Substitutions in a nanobody designed against YaaA

The starting design is a nanobody that sits against the bacterial S4 domain-containing protein YaaA using CDR2, CDR3, a little of CDR1 and part of its framework. Numbering runs sequentially along each chain and follows no antibody scheme.

Target: MAQRVKIETEYIQLQQFLKLINLVSSGGEAKEIIQQGIIKVNGEVEIRRGRKLYSNDSIIIEDVDEFIII

Starting nanobody: QVQLVESGGGLVQPGGSLRLSCAASGFTFSDFYMNWYRQVPGQGLEWVTSIWPRGTIVYADSVKGRFTVSRDNPKSTVSLQMNSLKPEDTGVYYCMAMDFRPGITNHWGQGTQVTVSS

Structure prediction before any mutation:
């Protein structure tokens, strides 16, 4: 159901995650998209581009998909 | 063969308006995340706006309230209505189609020139 996204580090930041899945090309683009409130992390709207995402965190992006960090 | 063809660029005075269009072919348009970027002289490529398959629209802060993006899935077109244009909006505007699934590449148009000058 949710797409599983593997990371090689303890965590990645939300802005790095958006680049990893090829939704954005730069941190500036990521910041502006994140601040528009269309992304939920573990069920809550997240507007901080530096939000740390760990294993088992759930990310839902409006109109895109649901993702889980592994 | 995938193609994206931008049109509608031109020379306009500050405060004026232009409407850009992007005609797409060679892929399932309704599945793709559509974007406008611009290349500003002396600067890198700048993201302007995106319109996603189910209608989510996001804008760069620099264009909010002045630009409106839309898509027409049956006609495979994306449009960008640009109002209250400023000299800072001068650049080459590119349409870009993306899908983030593995193995699917981004597709870029050739660009259309927008010049805002008195």
């Amino acid at each position: 159901m949710a797409q599983r996204v593997k990371i090689e580090t303890e965590y990645i930041q939300l802005q790095q995650f958006l680049k990893l899945i090829n939704l954005v090309s730069s941190g500036g683009e990521a910041k502006e998209i994140i601040q528009q409130g269309i992304i939920k992390v573990n069920g809550e709207v997240e507007i901080r581009r530096g939000r740390k995402l760990y294993s088992n965190d759930s990310i839902i992006i409006e109109d895109v998909d649901e993702f889980i960090i592994i | 063969q995938v193609q994206l063809v931008e049109s509608g660029g031109g020379l306009v005075q500050p405060g004026g308006s232009l409407r850009l269009s992007c005609a797409a072919s060679g892929f399932t348009f309704s599945d793709f995340y559509m974007n406008w970027y611009r290349q500003v002289p002396g600067q890198g490529l700048e993201w302007v706006t995106s319109i996603w398959p189910r209608g989510t629209i996001v804008y760069a802060d620099s264009v909010k309230g002045r630009f409106t993006v839309s898509r027409d899935n049956p006609k495979s077109t994306v449009s960008l209505q640009m109002n209250s244009l400023k000299p800072e909006d001068t650049g080459v505007y590119y349409c870009m189609a993306m899908d983030f699934r593995p193995g699917i590449t981004n597709h870029w148009g050739q660009g259309t020139q927008v010049t805002v000058s008195s």

The binder's CDR2 gathers around the target's loop residue D63, with hydrogen bonds from the backbone of R54, G55 and T56 and from the T56 side chain. Beside them, W52 lies across a hydrophobic patch formed by the target's L23, I33, I38, I61 and V64. The binder's Y33 in CDR1 also reaches this patch, as do M98 and F100 in CDR3, while Y37, W47, V58 and Y59 face the target helix carrying E29, E32, I33 and Q36. All the structures and binding effects described here are computed, and none has been measured. Each variant is built on the current lead, at first the starting design, and compared with it.

The first variant, Y33I in the binder's CDR1, is predicted to weaken binding. The tyrosine rests on the target's V64 and hydrogen bonds to the backbone of D63, whereas the isoleucine variant cannot be placed reliably on the target. Isoleucine is hydrophobic but shorter and branched, so it may fail to fill the space of the ring.

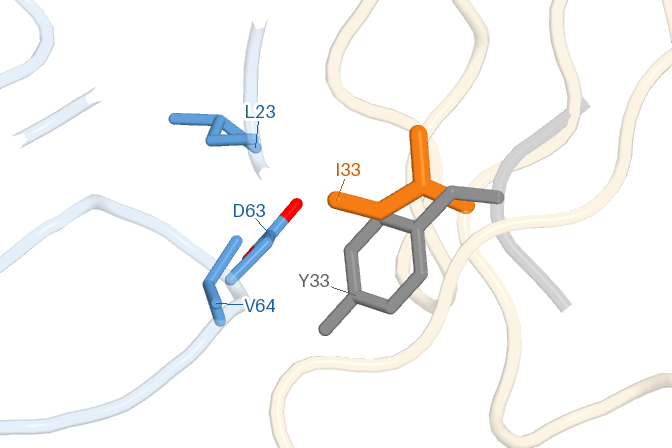
Y33I beside the target's L23, D63 and V64, with the old side chain in gray, the new one in orange and target residues in blue. Each close-up shows one of several predicted models, with close polar atoms joined by dashes; some don't hold up in repeat predictions, and the text doesn't count them.

R54E and G55R, made together in CDR2, come out far behind in the prediction. Both original residues offer their backbone to the target's D63, and the variant has no dependable binding arrangement. A glutamate could repel that aspartate, and replacing glycine could strain the turn, but the pair does not tell us which matters more.

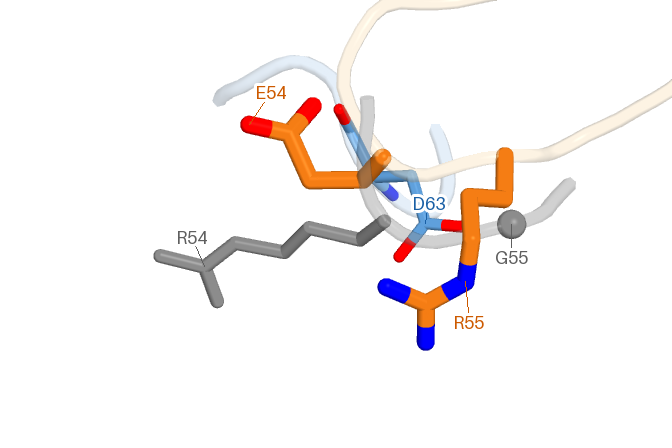
R54E and G55R next to the target's D63.

Combining I57T in CDR2 with M98L in CDR3 is predicted to strengthen binding. The binder's I57 only grazes the target's Q36, while T57 makes a backbone hydrogen bond to it. L98 keeps methionine's contact with the target's L23 and adds N22. Elsewhere, the binder's Y37 gains a hydrogen bond to S25 and its V58 settles against E32. This suggests a small reseating of the interface, which cannot be credited to either substitution alone. Both are carried forward in the new lead.

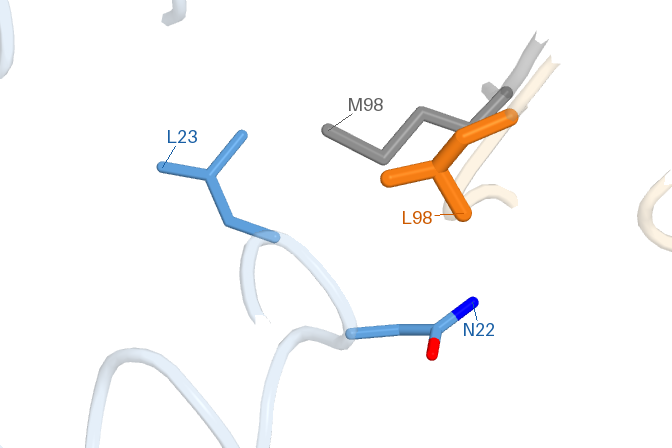
M98L with the target's N22 and L23.

With R54P, the design falls far behind in the prediction. In the current lead, R54 lies against the target's D63 and holds it through both a salt bridge and a backbone hydrogen bond. The proline variant finds no convincing placement. Proline has no amide hydrogen to donate and restricts the backbone, so it probably disrupts the way this turn receives the aspartate.

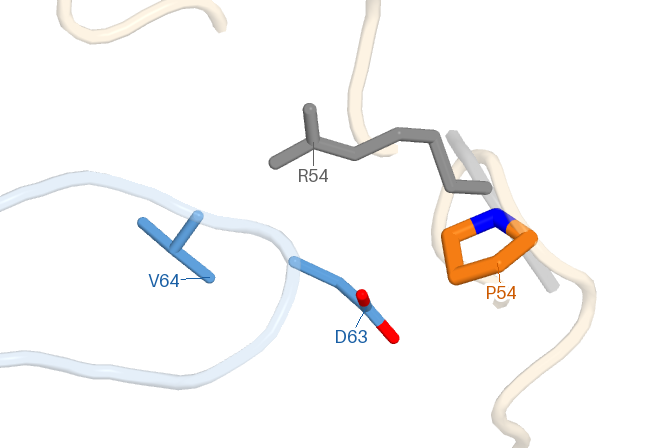
R54P near the target's D63 and V64.

N106S, in CDR3, is predicted to weaken binding severely. The asparagine makes only a glancing contact with the target's N22, yet with serine the modelled complex becomes uncertain. So small a contact does not explain the loss, and the asparagine may instead help shape its own loop.

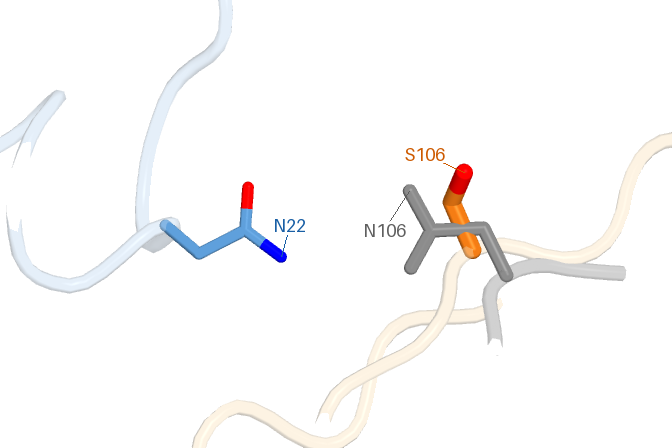
N106S and the target's N22.

The CDR2 substitution P53H comes out a long way behind in the prediction. The proline hardly meets the target's D63, but the histidine variant has no well-defined position on the target. Since P53 lies between W52 and the residues that hydrogen bond to D63, its rigidity plausibly keeps them in register.

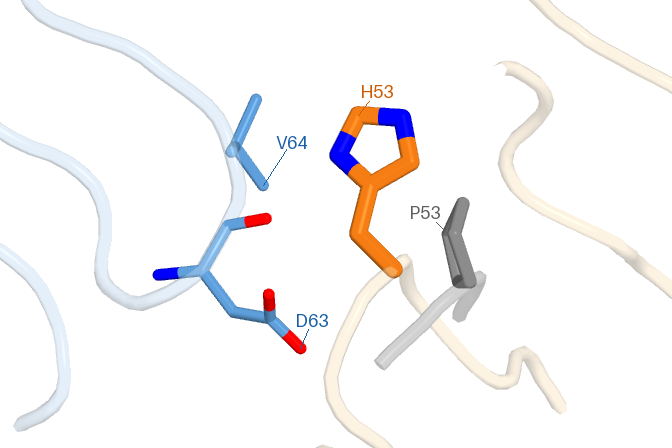
P53H alongside the target's D63 and V64.

Putting serine at the binder's position 33, Y33S, is predicted to weaken binding. In the current lead the tyrosine lies against the target's L23 and V64, while serine keeps no consistent contact. The backbone of the binder's D99 picks up a hydrogen bond to N22, but R54 loses its salt bridge to D63 and F100 leaves N22. Removing the ring seems to uncover part of the hydrophobic patch and unsettle the neighboring loops.

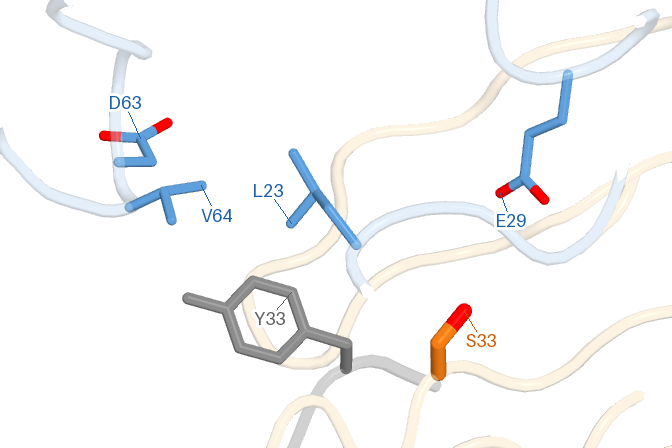
Y33S among the target's L23, E29, D63 and V64.

Y59I in CDR2, paired with L98D in CDR3, leaves the design far behind in the prediction. Y59 only skims the target's E32, L98 sits against its N22 and L23, and the variant cannot be positioned with any certainty. Burying a carboxylate against L23 is the more obvious chemical cost, although the loss of the tyrosine may contribute too.

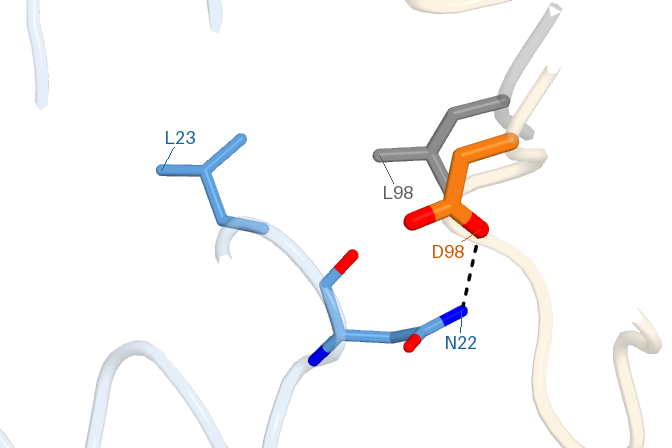
L98D facing the target's N22 and L23.

Y33R is predicted to weaken binding greatly. The binder gives up a ring that covers the target's L23 and V64, and no reliable complex emerges. Although the target has acidic residues nearby, this particular spot is hydrophobic, and a flexible, charged side chain is probably a poor cover for it.

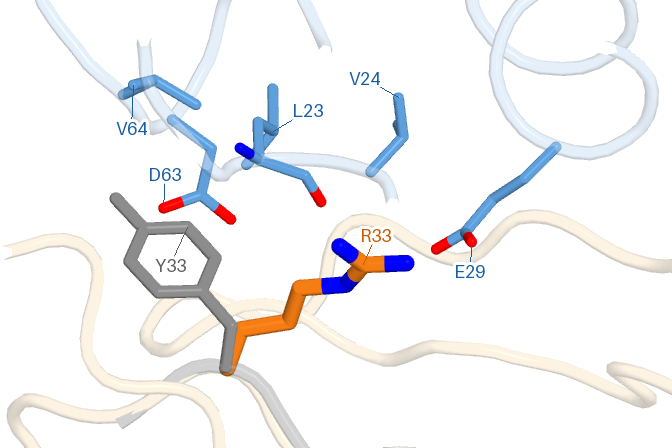
Y33R laid onto the current lead's pose, with the target's L23, V24, E29, D63 and V64.

Next comes S50T in CDR2, which lands far behind in the prediction. The serine is just within reach of the target's E29, and with threonine the placement of the binder becomes doubtful. The contacts offer little explanation, though there may simply be no room for an extra methyl group.

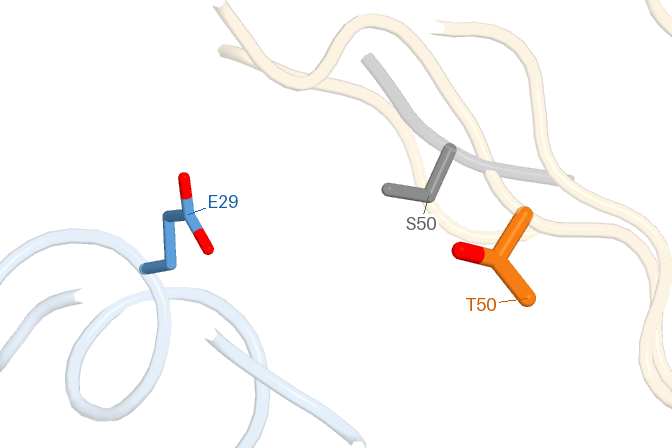
S50T close to the target's E29.

Y33I, now made on the lead carrying T57 and L98, is predicted to weaken binding sharply. The tyrosine's contacts with the target's L23 and V64 again give way to an uncertain complex. Isoleucine has now lost ground in two backgrounds, which suggests that shape matters here as well as hydrophobicity.

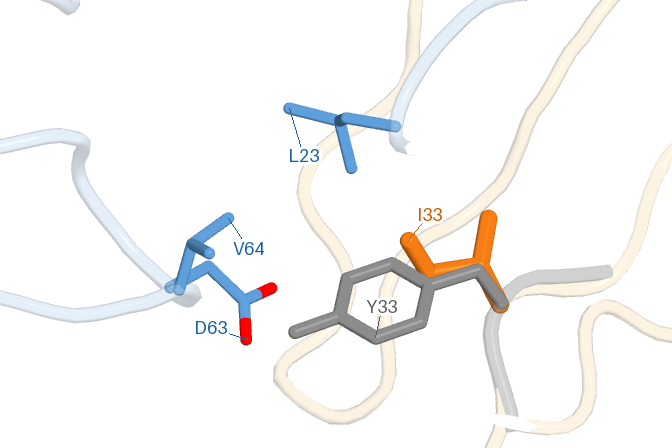
Y33I superposed on the current lead's pose, with the target's L23, D63 and V64.

W52Y, in CDR2, comes out ahead in the prediction. Tyrosine keeps the tryptophan's contacts with the target's L23, I38, D63 and V64 but no longer reaches its I33 or I61. The binder's W47 now rests on the target's I33, and T56 both touches E62 and hydrogen bonds to it. In exchange, the binder loses the T57 hydrogen bond to Q36, the V58 contact with E32 and a salt bridge from its K64 to E32. The smaller ring may let CDR2 settle closer to the target's acidic loop while still covering the patch. This variant becomes the current lead.

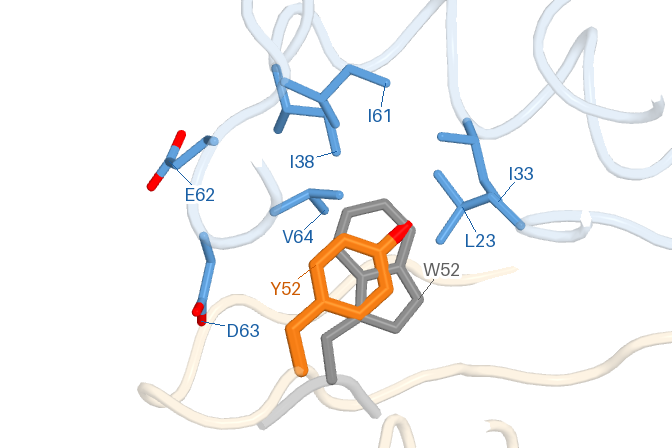
W52Y against the target's L23, I33, I38, I61, E62, D63 and V64.

Together, D99I and N106S in CDR3 are predicted to weaken binding by a wide margin. Each original residue only brushes the target's N22, and the variant has no trustworthy placement. N106S alone was similarly damaging in the earlier lead, so it could account for the result, leaving the effect of D99I unknown.

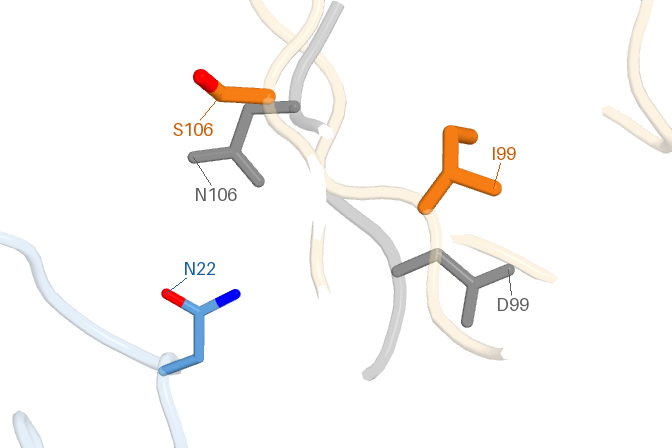
D99I and N106S laid onto the current lead's pose, near the target's N22.

V58T in CDR2 puts the design far behind in the prediction. Threonine touches the target's I33 and Q36 just as valine does, but the binder's Y52 comes away from L23 and T56 loses its hold on E62. The two side chains are almost the same shape, so the likely cost is a hydroxyl facing a nonpolar part of the helix, with a resulting shift in the rest of CDR2.

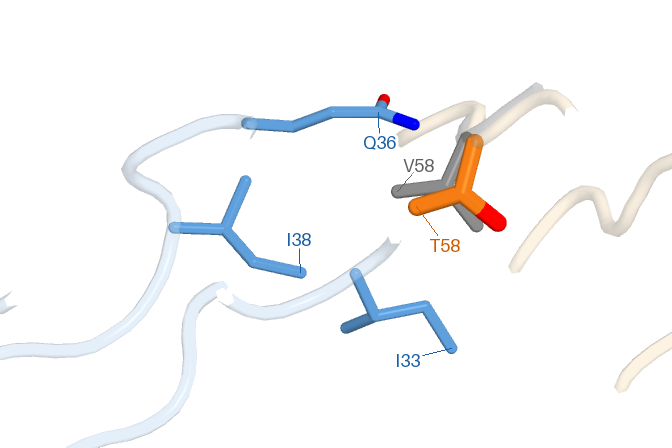
V58T with the target's I33, Q36 and I38.

R54K leaves predicted binding about unchanged. Lysine still lies against the target's D63 and keeps the backbone hydrogen bond, although the salt bridge is gone. That bridge therefore looks dispensable, at least while the backbone contact and a positive charge remain. The lead keeps its arginine.

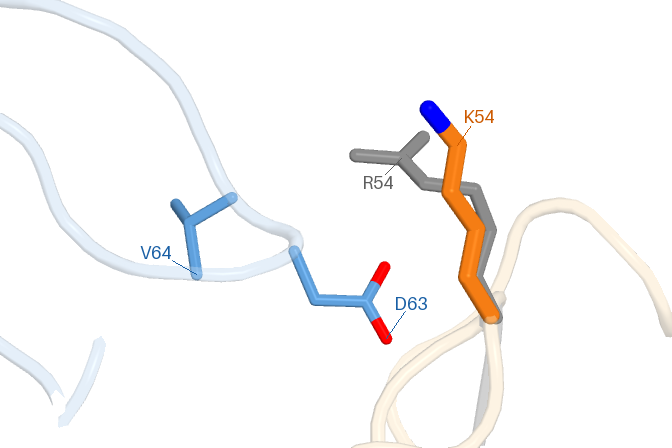
R54K beside the target's D63 and V64.

In CDR3, F100V comes out roughly level in the prediction. Phenylalanine spreads over the target's I21, N22, L23 and V64, whereas valine makes only light contact with I21, N22 and L23. The ring apparently contributes less than its footprint suggests. The substitution is not carried forward.

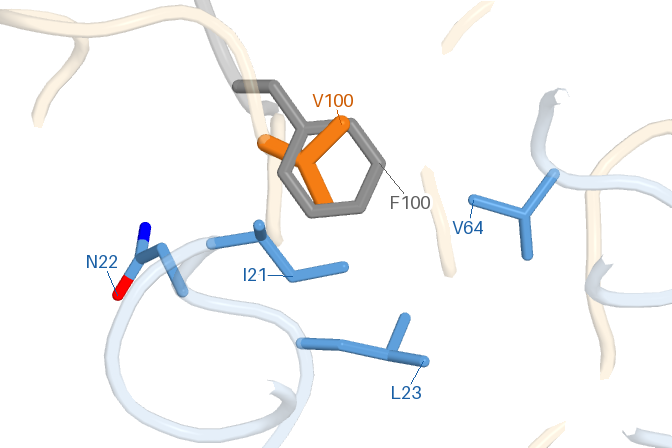
F100V near the target's I21, N22, L23 and V64.

Y52R is predicted to weaken binding drastically. The tyrosine sits among the target's L23, I38, D63 and V64, and with arginine the binder finds no secure position. Any attraction to D63 is probably outweighed by pushing a charge into a hydrophobic patch that accommodates both tryptophan and tyrosine.

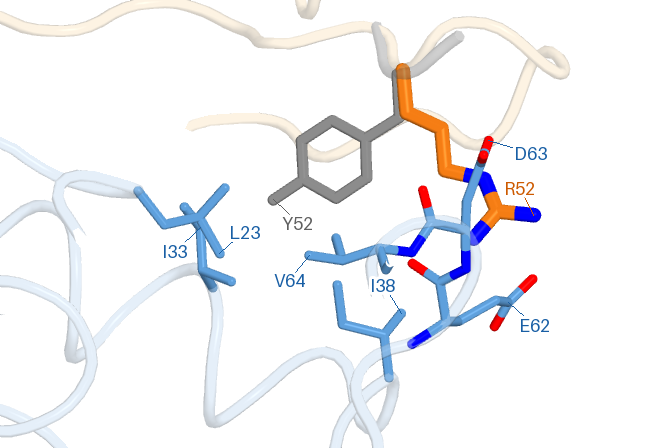
Y52R superposed on the current lead's pose, with the target's L23, I33, I38, E62, D63 and V64.

For Y33F, the prediction shows no appreciable change. Phenylalanine rests on the target's L23 and V64 as tyrosine does. Set against the losses with isoleucine, serine and arginine, this points to the aromatic ring as the useful part, with the hydroxyl optional. Tyrosine stays in the lead.

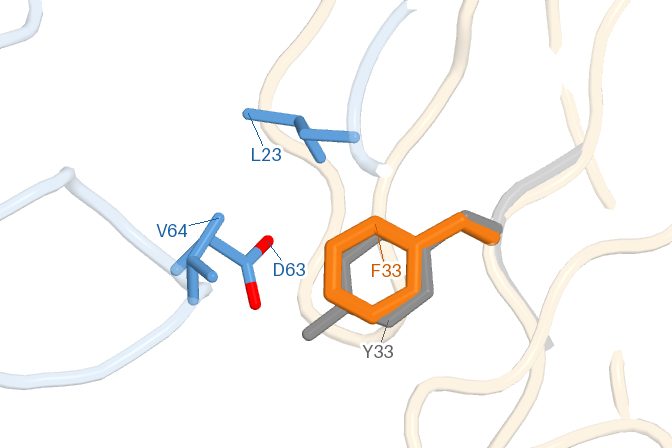
Y33F with the target's L23, D63 and V64.

F100L is predicted to strengthen binding and is carried forward. Leucine stays against the target's N22 and L23 while giving up I21 and V64, and the binder's Y37 loses its hydrogen bond to S25. Since contacts are only lost, they do not explain the gain. Leucine may fit this edge more comfortably than phenylalanine while reaching farther than valine.

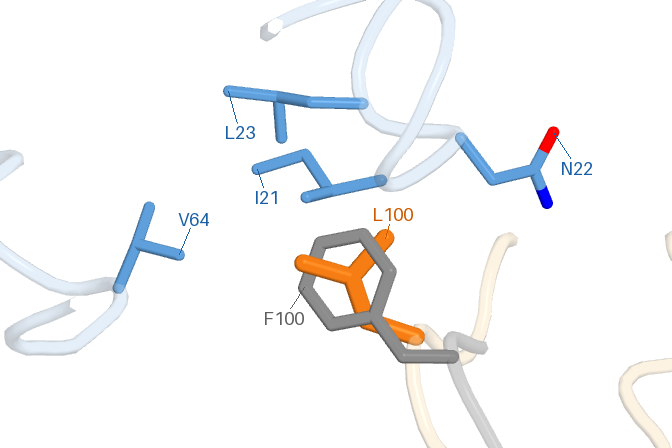
F100L next to the target's I21, N22, L23 and V64.

That variant is the best design of the run. It carries W52Y, I57T, M98L and F100L, has a confidently modelled interface, and comes out far ahead of the starting design in the prediction.

Final nanobody: QVQLVESGGGLVQPGGSLRLSCAASGFTFSDFYMNWYRQVPGQGLEWVTSIYPRGTTVYADSVKGRFTVSRDNPKSTVSLQMNSLKPEDTGVYYCMALDLRPGITNHWGQGTQVTVSS

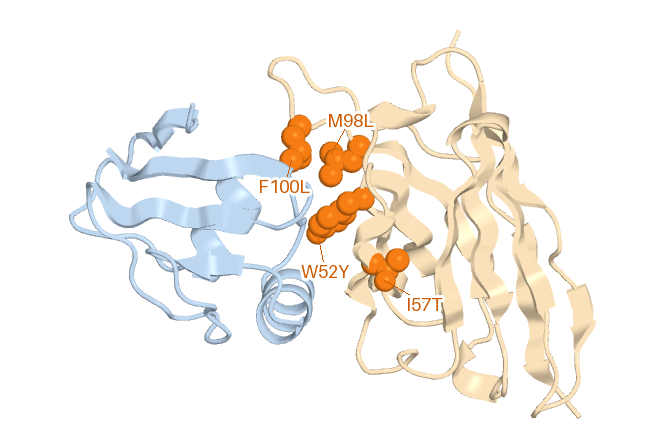
The final complex, with the target in pale blue, the binder in pale orange and the side chains that differ from the start as orange spheres.

The predictions favor a binder that covers the target's hydrophobic patch around L23, I38 and V64 with uncharged side chains of the right shape. That means an aromatic ring at binder position 33, either tyrosine or phenylalanine, and another at 52, where tyrosine does better than tryptophan. At the N22 and L23 edge, leucine is preferred at binder position 100, and leucine also serves at 98, though its benefit is seen only together with T57.

Toward the target's E62 and D63, the predictions favor an intact CDR2 turn: proline at 53, arginine or lysine at 54, and G55 and T56 supplying hydrogen bonds. Along the target's helix they favor nonpolar valine at binder position 58, in an interface that also retains Y37 bonded to E29, W47 lying on the helix and the Y59 backbone bonded to Q36.

The changes to avoid, on these predictions, are charges on the hydrophobic patch, loss of the ring at binder position 33, a hydroxyl at 58 and proline at 54. The binder's S50, P53 and N106 are also best kept, since replacing them carries a large predicted cost despite their slight contact with the target.